The target was a glycosyltransferase family 28 N-terminal domain-containing protein from Bradyrhizobium.

Target sequence: MSYNFLLASWGTLGNLSPLLTAARRLHRNGHHIRVMADPAMRAEVEASGFAFVAWRRAPTGKAADPVDVSDVKDFLRQAVFDPAALYAADVRDEIGRMPTDCGFHGS

Starting binder sequence: SKQYVLFIFNVSKKFLEEVKEIFKPFKDLFADLLNAPAEIIVYEDEDDPDKVNIVLILPKGDDKEEIKKFKKDLKKILQN

This is the structural model for those sequences.
């Protein structure tokens, strides 16, 4: 069964390598891939062979590697949880471009 | 064809349990915002044995057996 996967990064440069590895493995298994990431990552994503979608509303930029649990909690609150509605809006716009039989449509 | 959204967060194993607990309410928030059920998959980072990938996937479906099989199949792909 071939599925369409939208692989989304959290708007930072630090997650791209694991995401691209996942993209390559899903693609190797017959799935279709789009990558949604910081606009600065377009060239790297496209050089890897995948369609690119930029975050428009969601925050972007560089995140430092966490040193302890407090750093991780601050990152998740500030970069993921607080802007969750912005990430959701961007994702909804992108999945709404795809016609019918996708798993997100409630019809 | 069926569409899935995967959010991927790469984190040190030493933070895994704390991050999983934080991701649980975030999973519910994101599922509500996207009007789609969500699930979490965790697998080891092949390139860094000290890290794991936490993946939020939407939609997860409604059938427990289908969800279980989907998670198993997807996790196998992501690890190989």
């Amino acid at each position: 069964m071939s599925y369409n996967f939208l692989l989304a990064s959290w708007g930072t440069l630090g997650n791209l390598s694991p995401l691209l590895t996942a993209a390559r493995r899903l693609h190797r298994n017959g799935h279709h891939i789009r990558v949604m990431a910081d606009p600065a990552m377009r060239a790297e994503v496209e050089a890897s062979g995948f369609a690119f979608v930029a975050w428009r509303r969601a925050p972007t930029g560089k995140a430092a590697d966490p040193v302890d649990v407090s750093d991780v909690k601050d990152f998740l609150r500030q970069a993921v949880f607080d802007p969750a509605a912005l990430y959701a809006a961007d994702v909804r716009d992108e999945i709404g471009r795809m016609p019918t039989d996708c798993g997100f449509h409630g019809s | 064809s069926k569409q899935y959204v995967l959010f991927i967060f790469n984190v040190s194993k030493k933070f895994l349990e704390e991050v999983k607990e934080i991701f649980k309410p975030f999973k519910d928030l994101f599922a509500d915002l996207l009007n789609a059920p969500a699930e979490i998959i965790v697998y080891e980072d092949e390139d860094d044995p000290d890290k794991v990938n936490i993946v939020l996937i939407l939609p997860k479906g409604d059938d427990k057996e289908e969800i279980k099989k989907f998670k198993k199949d997807l996790k196998k792909i992501l690890q190989n």

Every structure and binding outcome here came from computation rather than experiment.

The first step was Phe30→Tyr, in the binder's first helix, where the phenylalanine lay against target Ala84, Tyr87 and Ala88. Predicted binding was better, and this became the working design. The tyrosine traded Ala88 for target Trp10 and Val80, hydrogen-bonding to Trp10 and the Val80 backbone. Its hydroxyl probably helped by finding polar partners in a largely nonpolar patch.

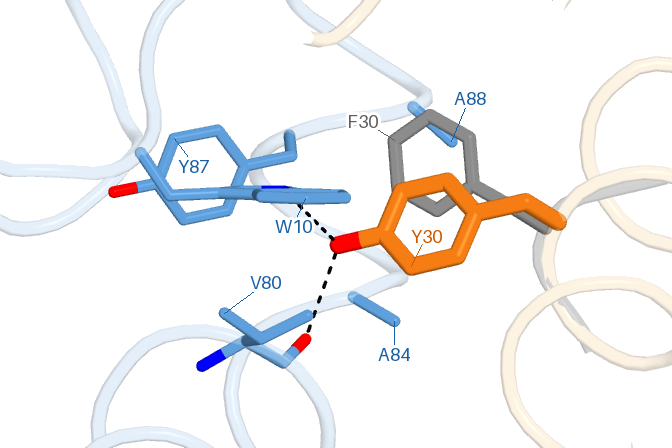
Phe30→Tyr with target Trp10, Val80, Ala84, Tyr87 and Ala88, showing the old side chain in gray, the new one in orange and target residues in blue. Dashes in these pictures mark polar contacts in a single prediction; some don't hold up in repeat predictions, and the text doesn't count them.

Val19→Ile + Asp47→Asn changed a first-helix residue touching target Leu76 and a loop residue grazing target Ser17 and Thr21. The swap left an equally good predicted binder and was not kept. Both new residues had the same partners as before, so the extra methyl group and lost charge apparently mattered little.

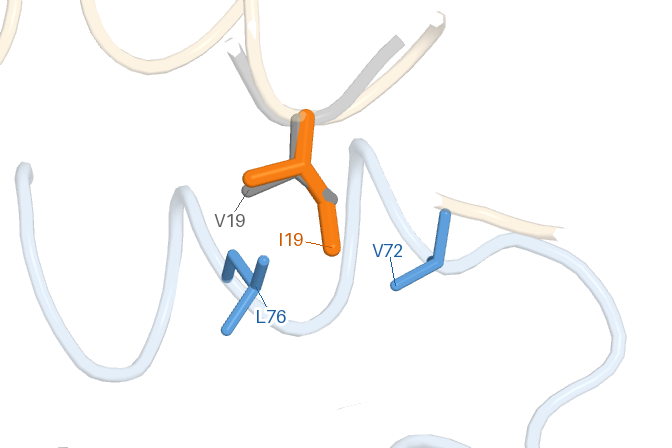
Val19→Ile with target Val72 and Leu76.

Gln3→Tyr replaced a first-strand residue that touched target Ile95 and hydrogen-bonded to its backbone. Modelled recognition of the target was intact, and the working design stayed unchanged. The ring met target Asn4, Ile95 and Met98, perhaps offsetting the lost hydrogen bond.

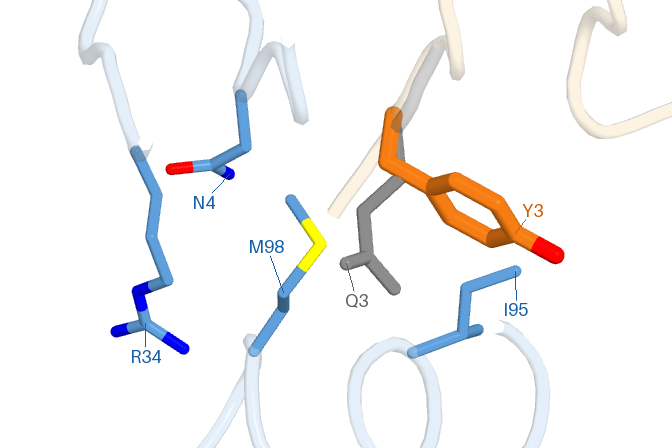
Gln3→Tyr with target Asn4, Arg34, Ile95 and Met98.

In Phe26→Tyr + Asp45→Ser, the first-helix phenylalanine had rested on target Leu76, Val80 and Phe81, while the loop aspartate only brushed target Pro18. Predicted binding was unaffected, and neither mutation was kept. Tyr26 preserved the ring's contacts and hydrogen-bonded to the target's Arg77 backbone, while Ser45 had no lasting contact. Binder Gln3 lost its bond to target Ile95, so gains and losses may have cancelled.

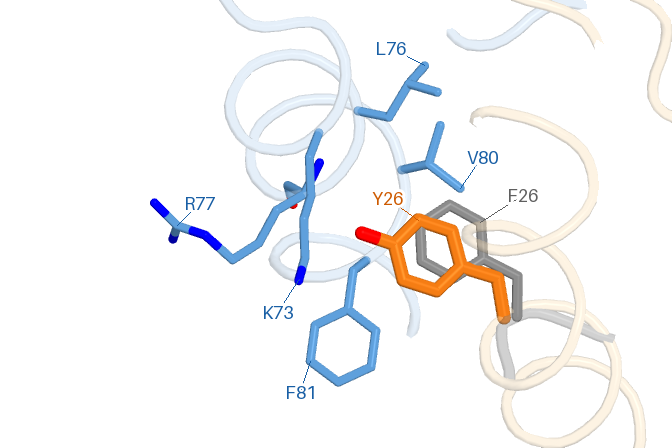
Phe26→Tyr with target Leu76, Arg77, Val80 and Phe81.

Ile8→Phe altered a first-strand residue that touched target Leu7 and Leu19 and paired with the backbone of target Ala8. The variant was expected to bind equally well and was set aside. The ring also reached target Ala22, but binder Leu78 lost target Leu26, possibly leaving little net gain.

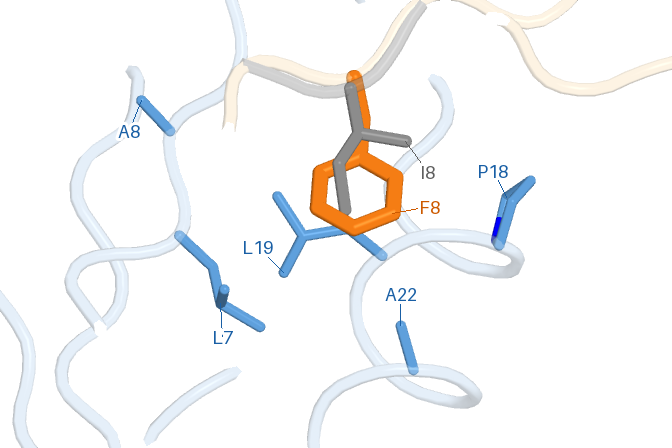
Ile8→Phe with target Leu7, Ala8, Pro18, Leu19 and Ala22.

Tyr4→Phe + Leu56→Arg came next. The first-strand tyrosine lay against target Tyr3 and Phe5, with backbone bonds to target Asn4 and Leu6, and the third-strand leucine touched target Trp10. Modelled recognition was poorer, and the pair was dropped. Phe4 kept the tyrosine's contacts, but Arg56 and binder Phe23 both lost touch with Trp10. Placing a charge by this hydrophobic cluster was the likelier cause, though it was not tested alone.

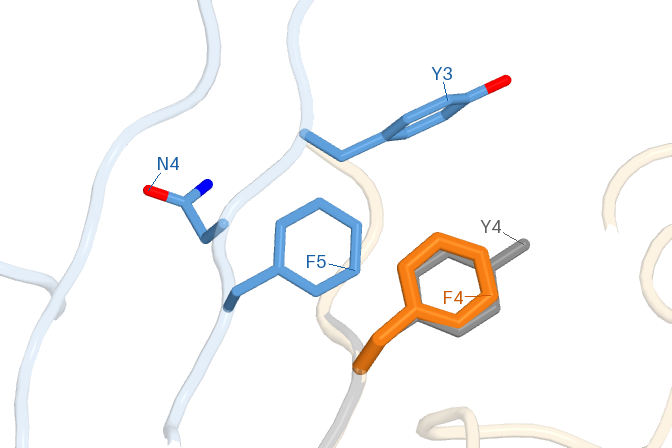
Tyr4→Phe with target Tyr3, Asn4 and Phe5.

Tyr4→Lys + Ile8→Phe revisited the strand residues touching target Tyr3 and Phe5, and target Leu7 and Leu19, respectively. Predicted binding was better, and both mutations joined Tyr30 in the working design. Lys4 kept the tyrosine's partners and backbone bonds, Phe8 again reached target Ala22, and binder Ile22 gained target Val72. Since Phe8 alone had been neutral, the gain seemed to need Lys4, by itself or in combination. The contacts did not show why.

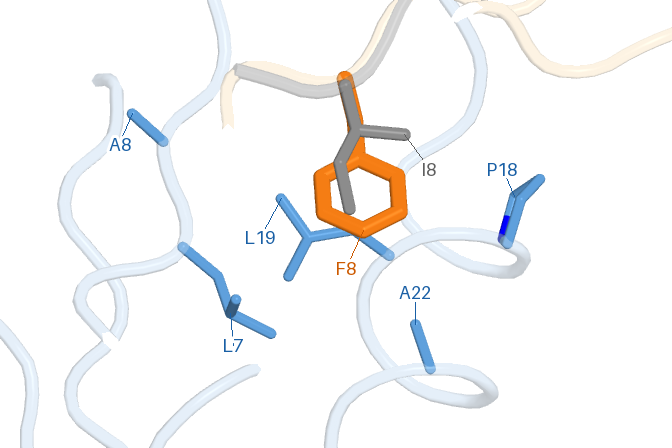
Ile8→Phe with target Leu7, Ala8, Pro18, Leu19 and Ala22.

Tyr43→Arg + Asp45→Glu involved a second-strand residue skimming target Pro18 and Ala22 and the loop residue near Pro18. The result was a weaker predicted binder, which was discarded. Glu45 settled against Pro18, but Arg43 sat close to target Arg25, and repulsion between these positive charges may have been responsible.

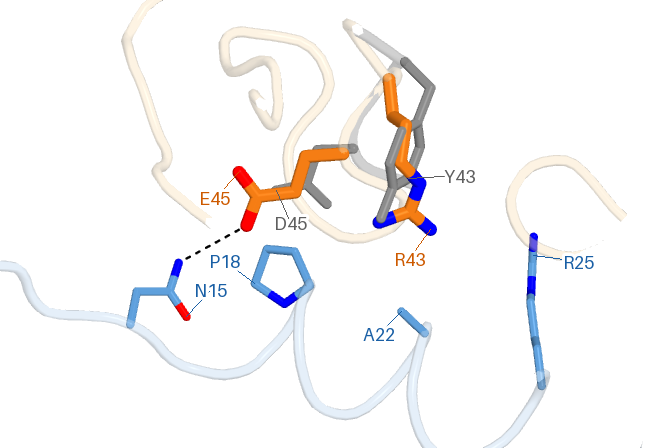
Tyr43→Arg + Asp45→Glu with target Asn15, Pro18, Ala22 and Arg25.

Leu74→Phe + Leu78→Phe enlarged residues in the binder's second helix. Leu74 had touched target Phe5, while Leu78 touched target Ala22 and hydrogen-bonded through its backbone to target Arg25. Computed recognition was poorer, so the leucines stayed. Phe74 exchanged Phe5 for target Leu26, and Phe78 lay against Ala22, Arg25 and Leu26 without the hydrogen bond. The rings may have been too bulky to let the helix sit as before.

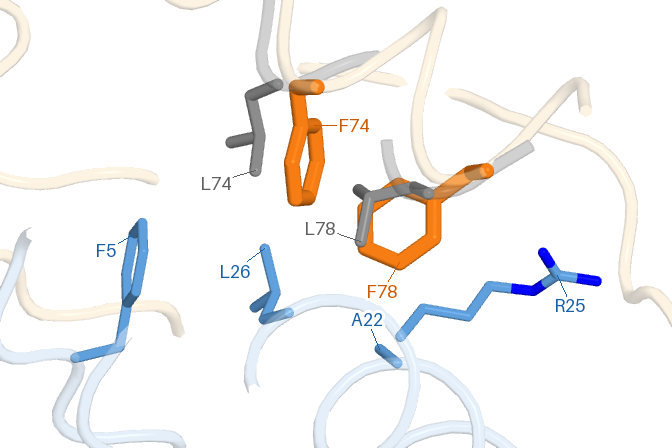
Leu74→Phe + Leu78→Phe with target Phe5, Ala22, Arg25 and Leu26.

Gln79→Asp changed a second-helix residue in marginal contact with target Arg25. Predicted binding was unaffected, and the mutation was not kept. The aspartate remained just as peripheral and formed no salt bridge, which probably left its charge of little use.

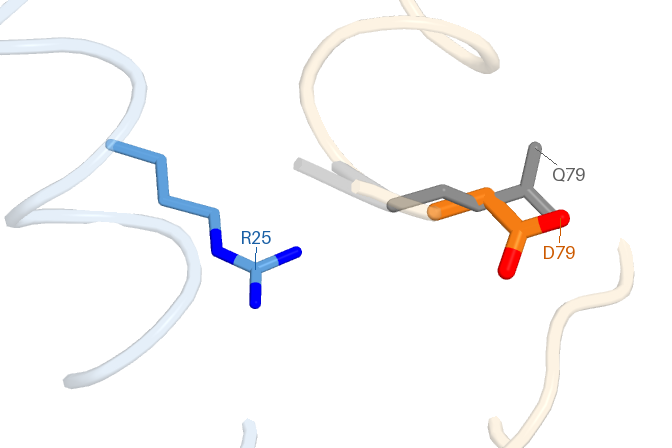
Gln79→Asp with target Arg25.

Leu33→Glu replaced a first-helix residue lying over target Ala84, Ala85 and Ala88, with a backbone hydrogen bond to target Arg92. This gave an equally good predicted binder and was not adopted. Glutamate lost Ala84 but kept the rest, suggesting that its methylene groups could partly stand in for leucine.

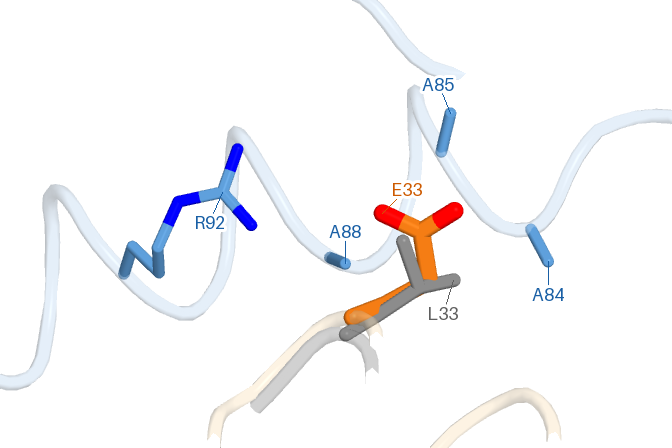
Leu33→Glu with target Ala84, Ala85, Ala88 and Arg92.

Ile22→Arg + Phe26→Lys altered the first helix, where Ile22 touched target Val72, Lys73 and Leu76, and Phe26 covered target Leu76, Val80 and Phe81. Modelled recognition was poorer, and the pair was dropped. Arg22 formed a salt bridge with target Asp71 but lost Leu76, and Lys26 found no stable partner. The ion pair apparently could not make up for the lost hydrophobic contact.

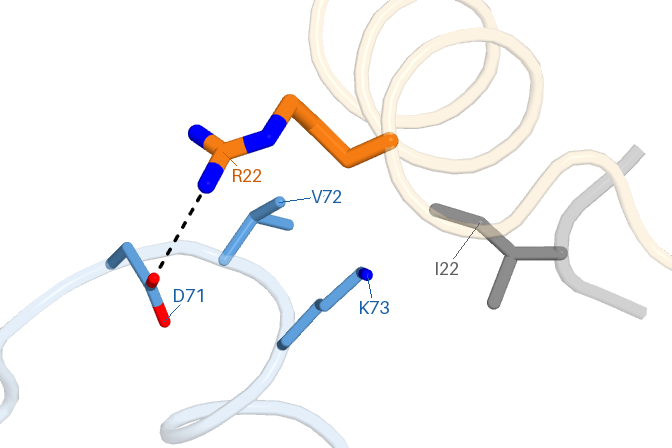
Ile22→Arg with target Asp71, Val72 and Lys73, the old binder superimposed on the new pose.

In Phe7→Tyr + Leu78→Phe, the first-strand phenylalanine had nestled among target Ala8, Trp10, Trp55 and Val91, and the leucine lay by target Ala22 and Arg25. Predicted binding was far worse, and neither mutation was kept. Tyr7 lost Trp55, while Phe78 kept the leucine's contacts and added target Leu26. Burying a hydroxyl with no hydrogen-bond partner could explain the drop, but Phe78 had already appeared in a weaker design and may have contributed.

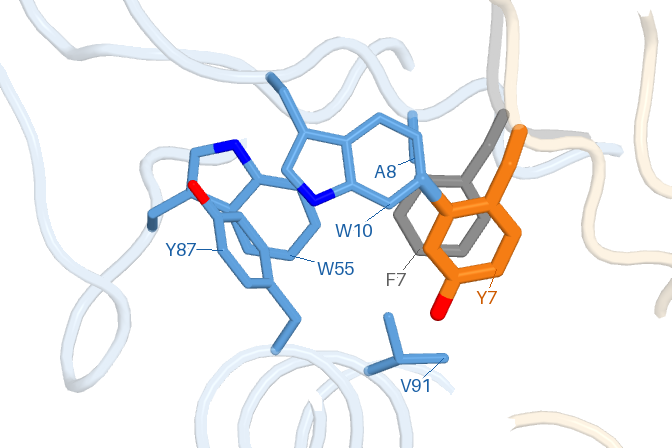
Phe7→Tyr with target Ala8, Trp10, Trp55, Tyr87 and Val91.

Phe26→Asn + Asn80→Gln changed the ring on target Leu76, Val80 and Phe81, and the terminal residue whose backbone bonded to target Arg28. The swap left a weaker predicted binder and was discarded. Gln80 hydrogen-bonded to target Arg25 and Arg28, but Asn26 made no lasting contact, and binder Phe9 and Ile22 lost Leu76. As with Lys26, uncovering the hydrophobic patch was the likely cost.

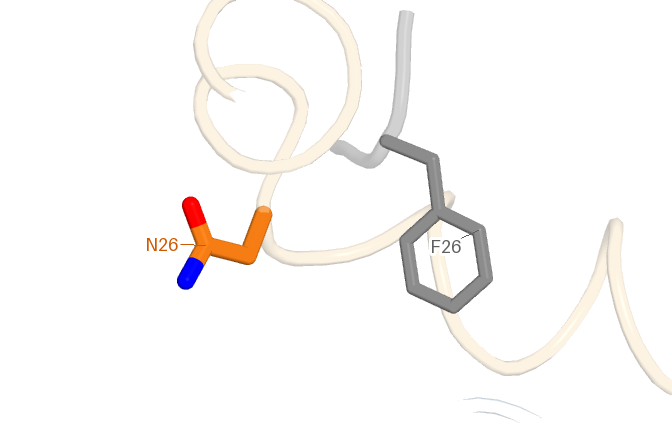
Phe26→Asn, the old binder superimposed on the new pose, with no target residue near enough to draw.

Lys2→Ile + Phe26→Met replaced the same ring, along with a loop residue paired with the backbone of target Asn4. Computed recognition was intact, and the working design stayed unchanged. Ile2 gave up that pairing and touched target Leu6, Glu94 and Ile95. Met26 kept the ring's partners and added target Trp10, suggesting that nonpolar bulk mattered more here than aromaticity.

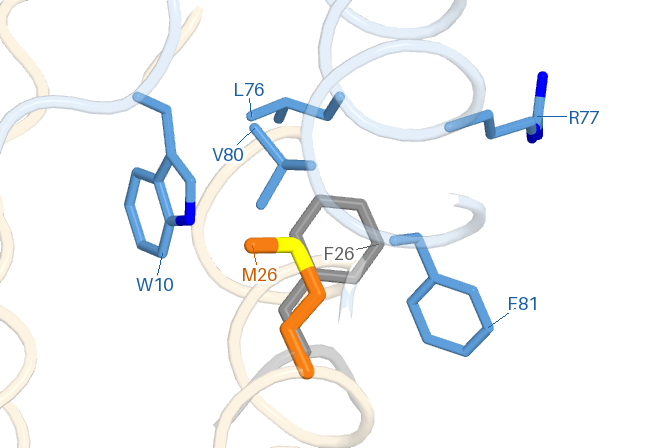
Phe26→Met with target Trp10, Leu76, Arg77, Val80 and Phe81.

Phe8→Trp + Pro25→Leu changed the strand residue against target Leu7, Leu19 and Ala22, and a first-helix residue with no consistent target contact. Predicted binding was unaffected, and the pair was not kept. Trp8 had the same partners and Leu25 still had none, so the site seemed to accept a larger ring without rewarding it.

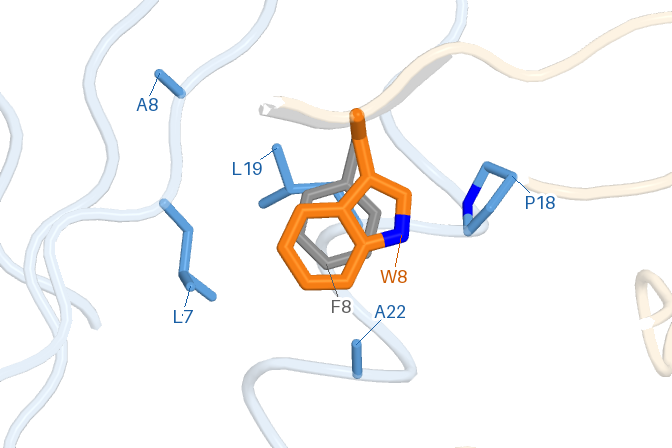
Phe8→Trp with target Leu7, Ala8, Pro18, Leu19 and Ala22.

Asn53→Phe replaced a third-strand residue touching target Pro18. The variant was expected to bind more weakly and was dropped. The ring still touched Pro18, but binder Asn10 no longer did. Crowding was a possible cause, though the contacts gave no clear explanation.

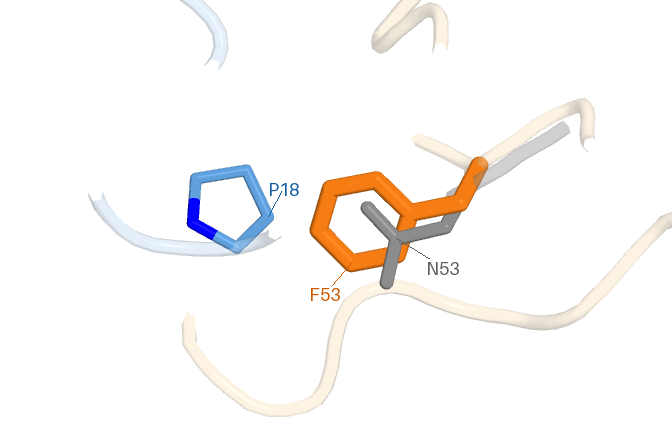
Asn53→Phe with target Pro18.

In Leu6→Ala + Leu33→Asp, the first-strand leucine had lain against target Phe5 and Leu7, and the helix leucine over target Ala84, Ala85 and Ala88. Modelled recognition was poorer, and neither mutation was kept. Ala6 retained only its backbone bonds, to target Leu6 and Ala8, while Asp33 lost Ala84 and Ala85. Both shorter side chains gave up nonpolar contact, so either could have been responsible.

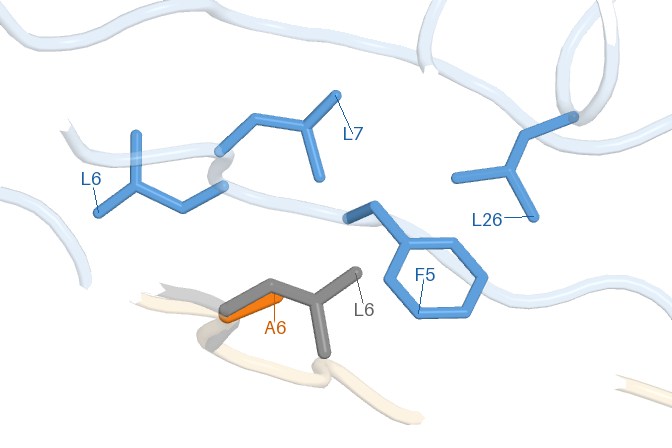
Leu6→Ala with target Phe5, Leu6, Leu7 and Leu26.

The best design overall carried Tyr4→Lys + Ile8→Phe + Phe30→Tyr. It was predicted to bind better than the starting design, with a confidently modelled interface.

Final binder sequence: SKQKVLFFFNVSKKFLEEVKEIFKPFKDLYADLLNAPAEIIVYEDEDDPDKVNIVLILPKGDDKEEIKKFKKDLKKILQN

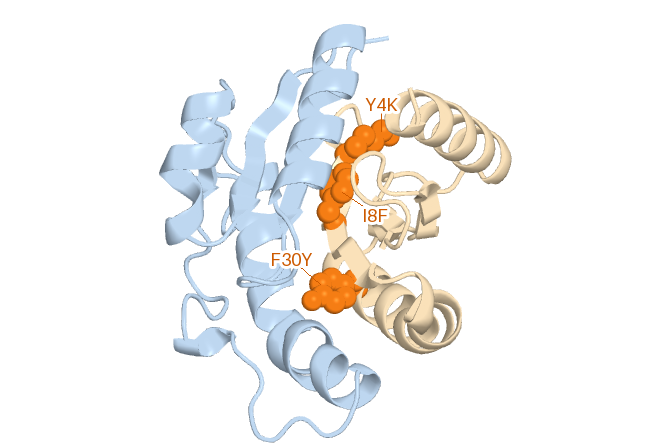
The final complex, with the target in pale blue, the binder in pale orange and side chains that differ from the start as orange spheres.

The predictions favored a binder whose first strand paired with the backbone of target Asn4, Leu6 and Ala8, with hydrophobic side chains on either side. On that strand, they favored Leu6 and Phe7, the latter beside target Trp10 and Trp55. Binder position 8 accepted isoleucine, phenylalanine or tryptophan, and the best design combined Phe8 with Lys4.

In the binder's first helix, the clearest predicted gain came from Tyr30 hydrogen-bonding to target Trp10 and the Val80 backbone. Position 26 suited a large, mostly nonpolar residue (phenylalanine, tyrosine or methionine) over target Leu76, Val80 and Phe81. Elsewhere, binder Ile22, Leu56, Leu74 and Leu78 appeared worth keeping, while positions 3, 33 and 79 tolerated tyrosine, glutamate and aspartate, respectively.

The predictions disfavored phenylalanine at binder position 53. They also argued against a hydroxyl at 7, a shorter residue at 6, lysine or asparagine at 26, arginine at 22, 43 or 56, aspartate at 33, and rings at 74 and 78, although each of these was seen only alongside another mutation.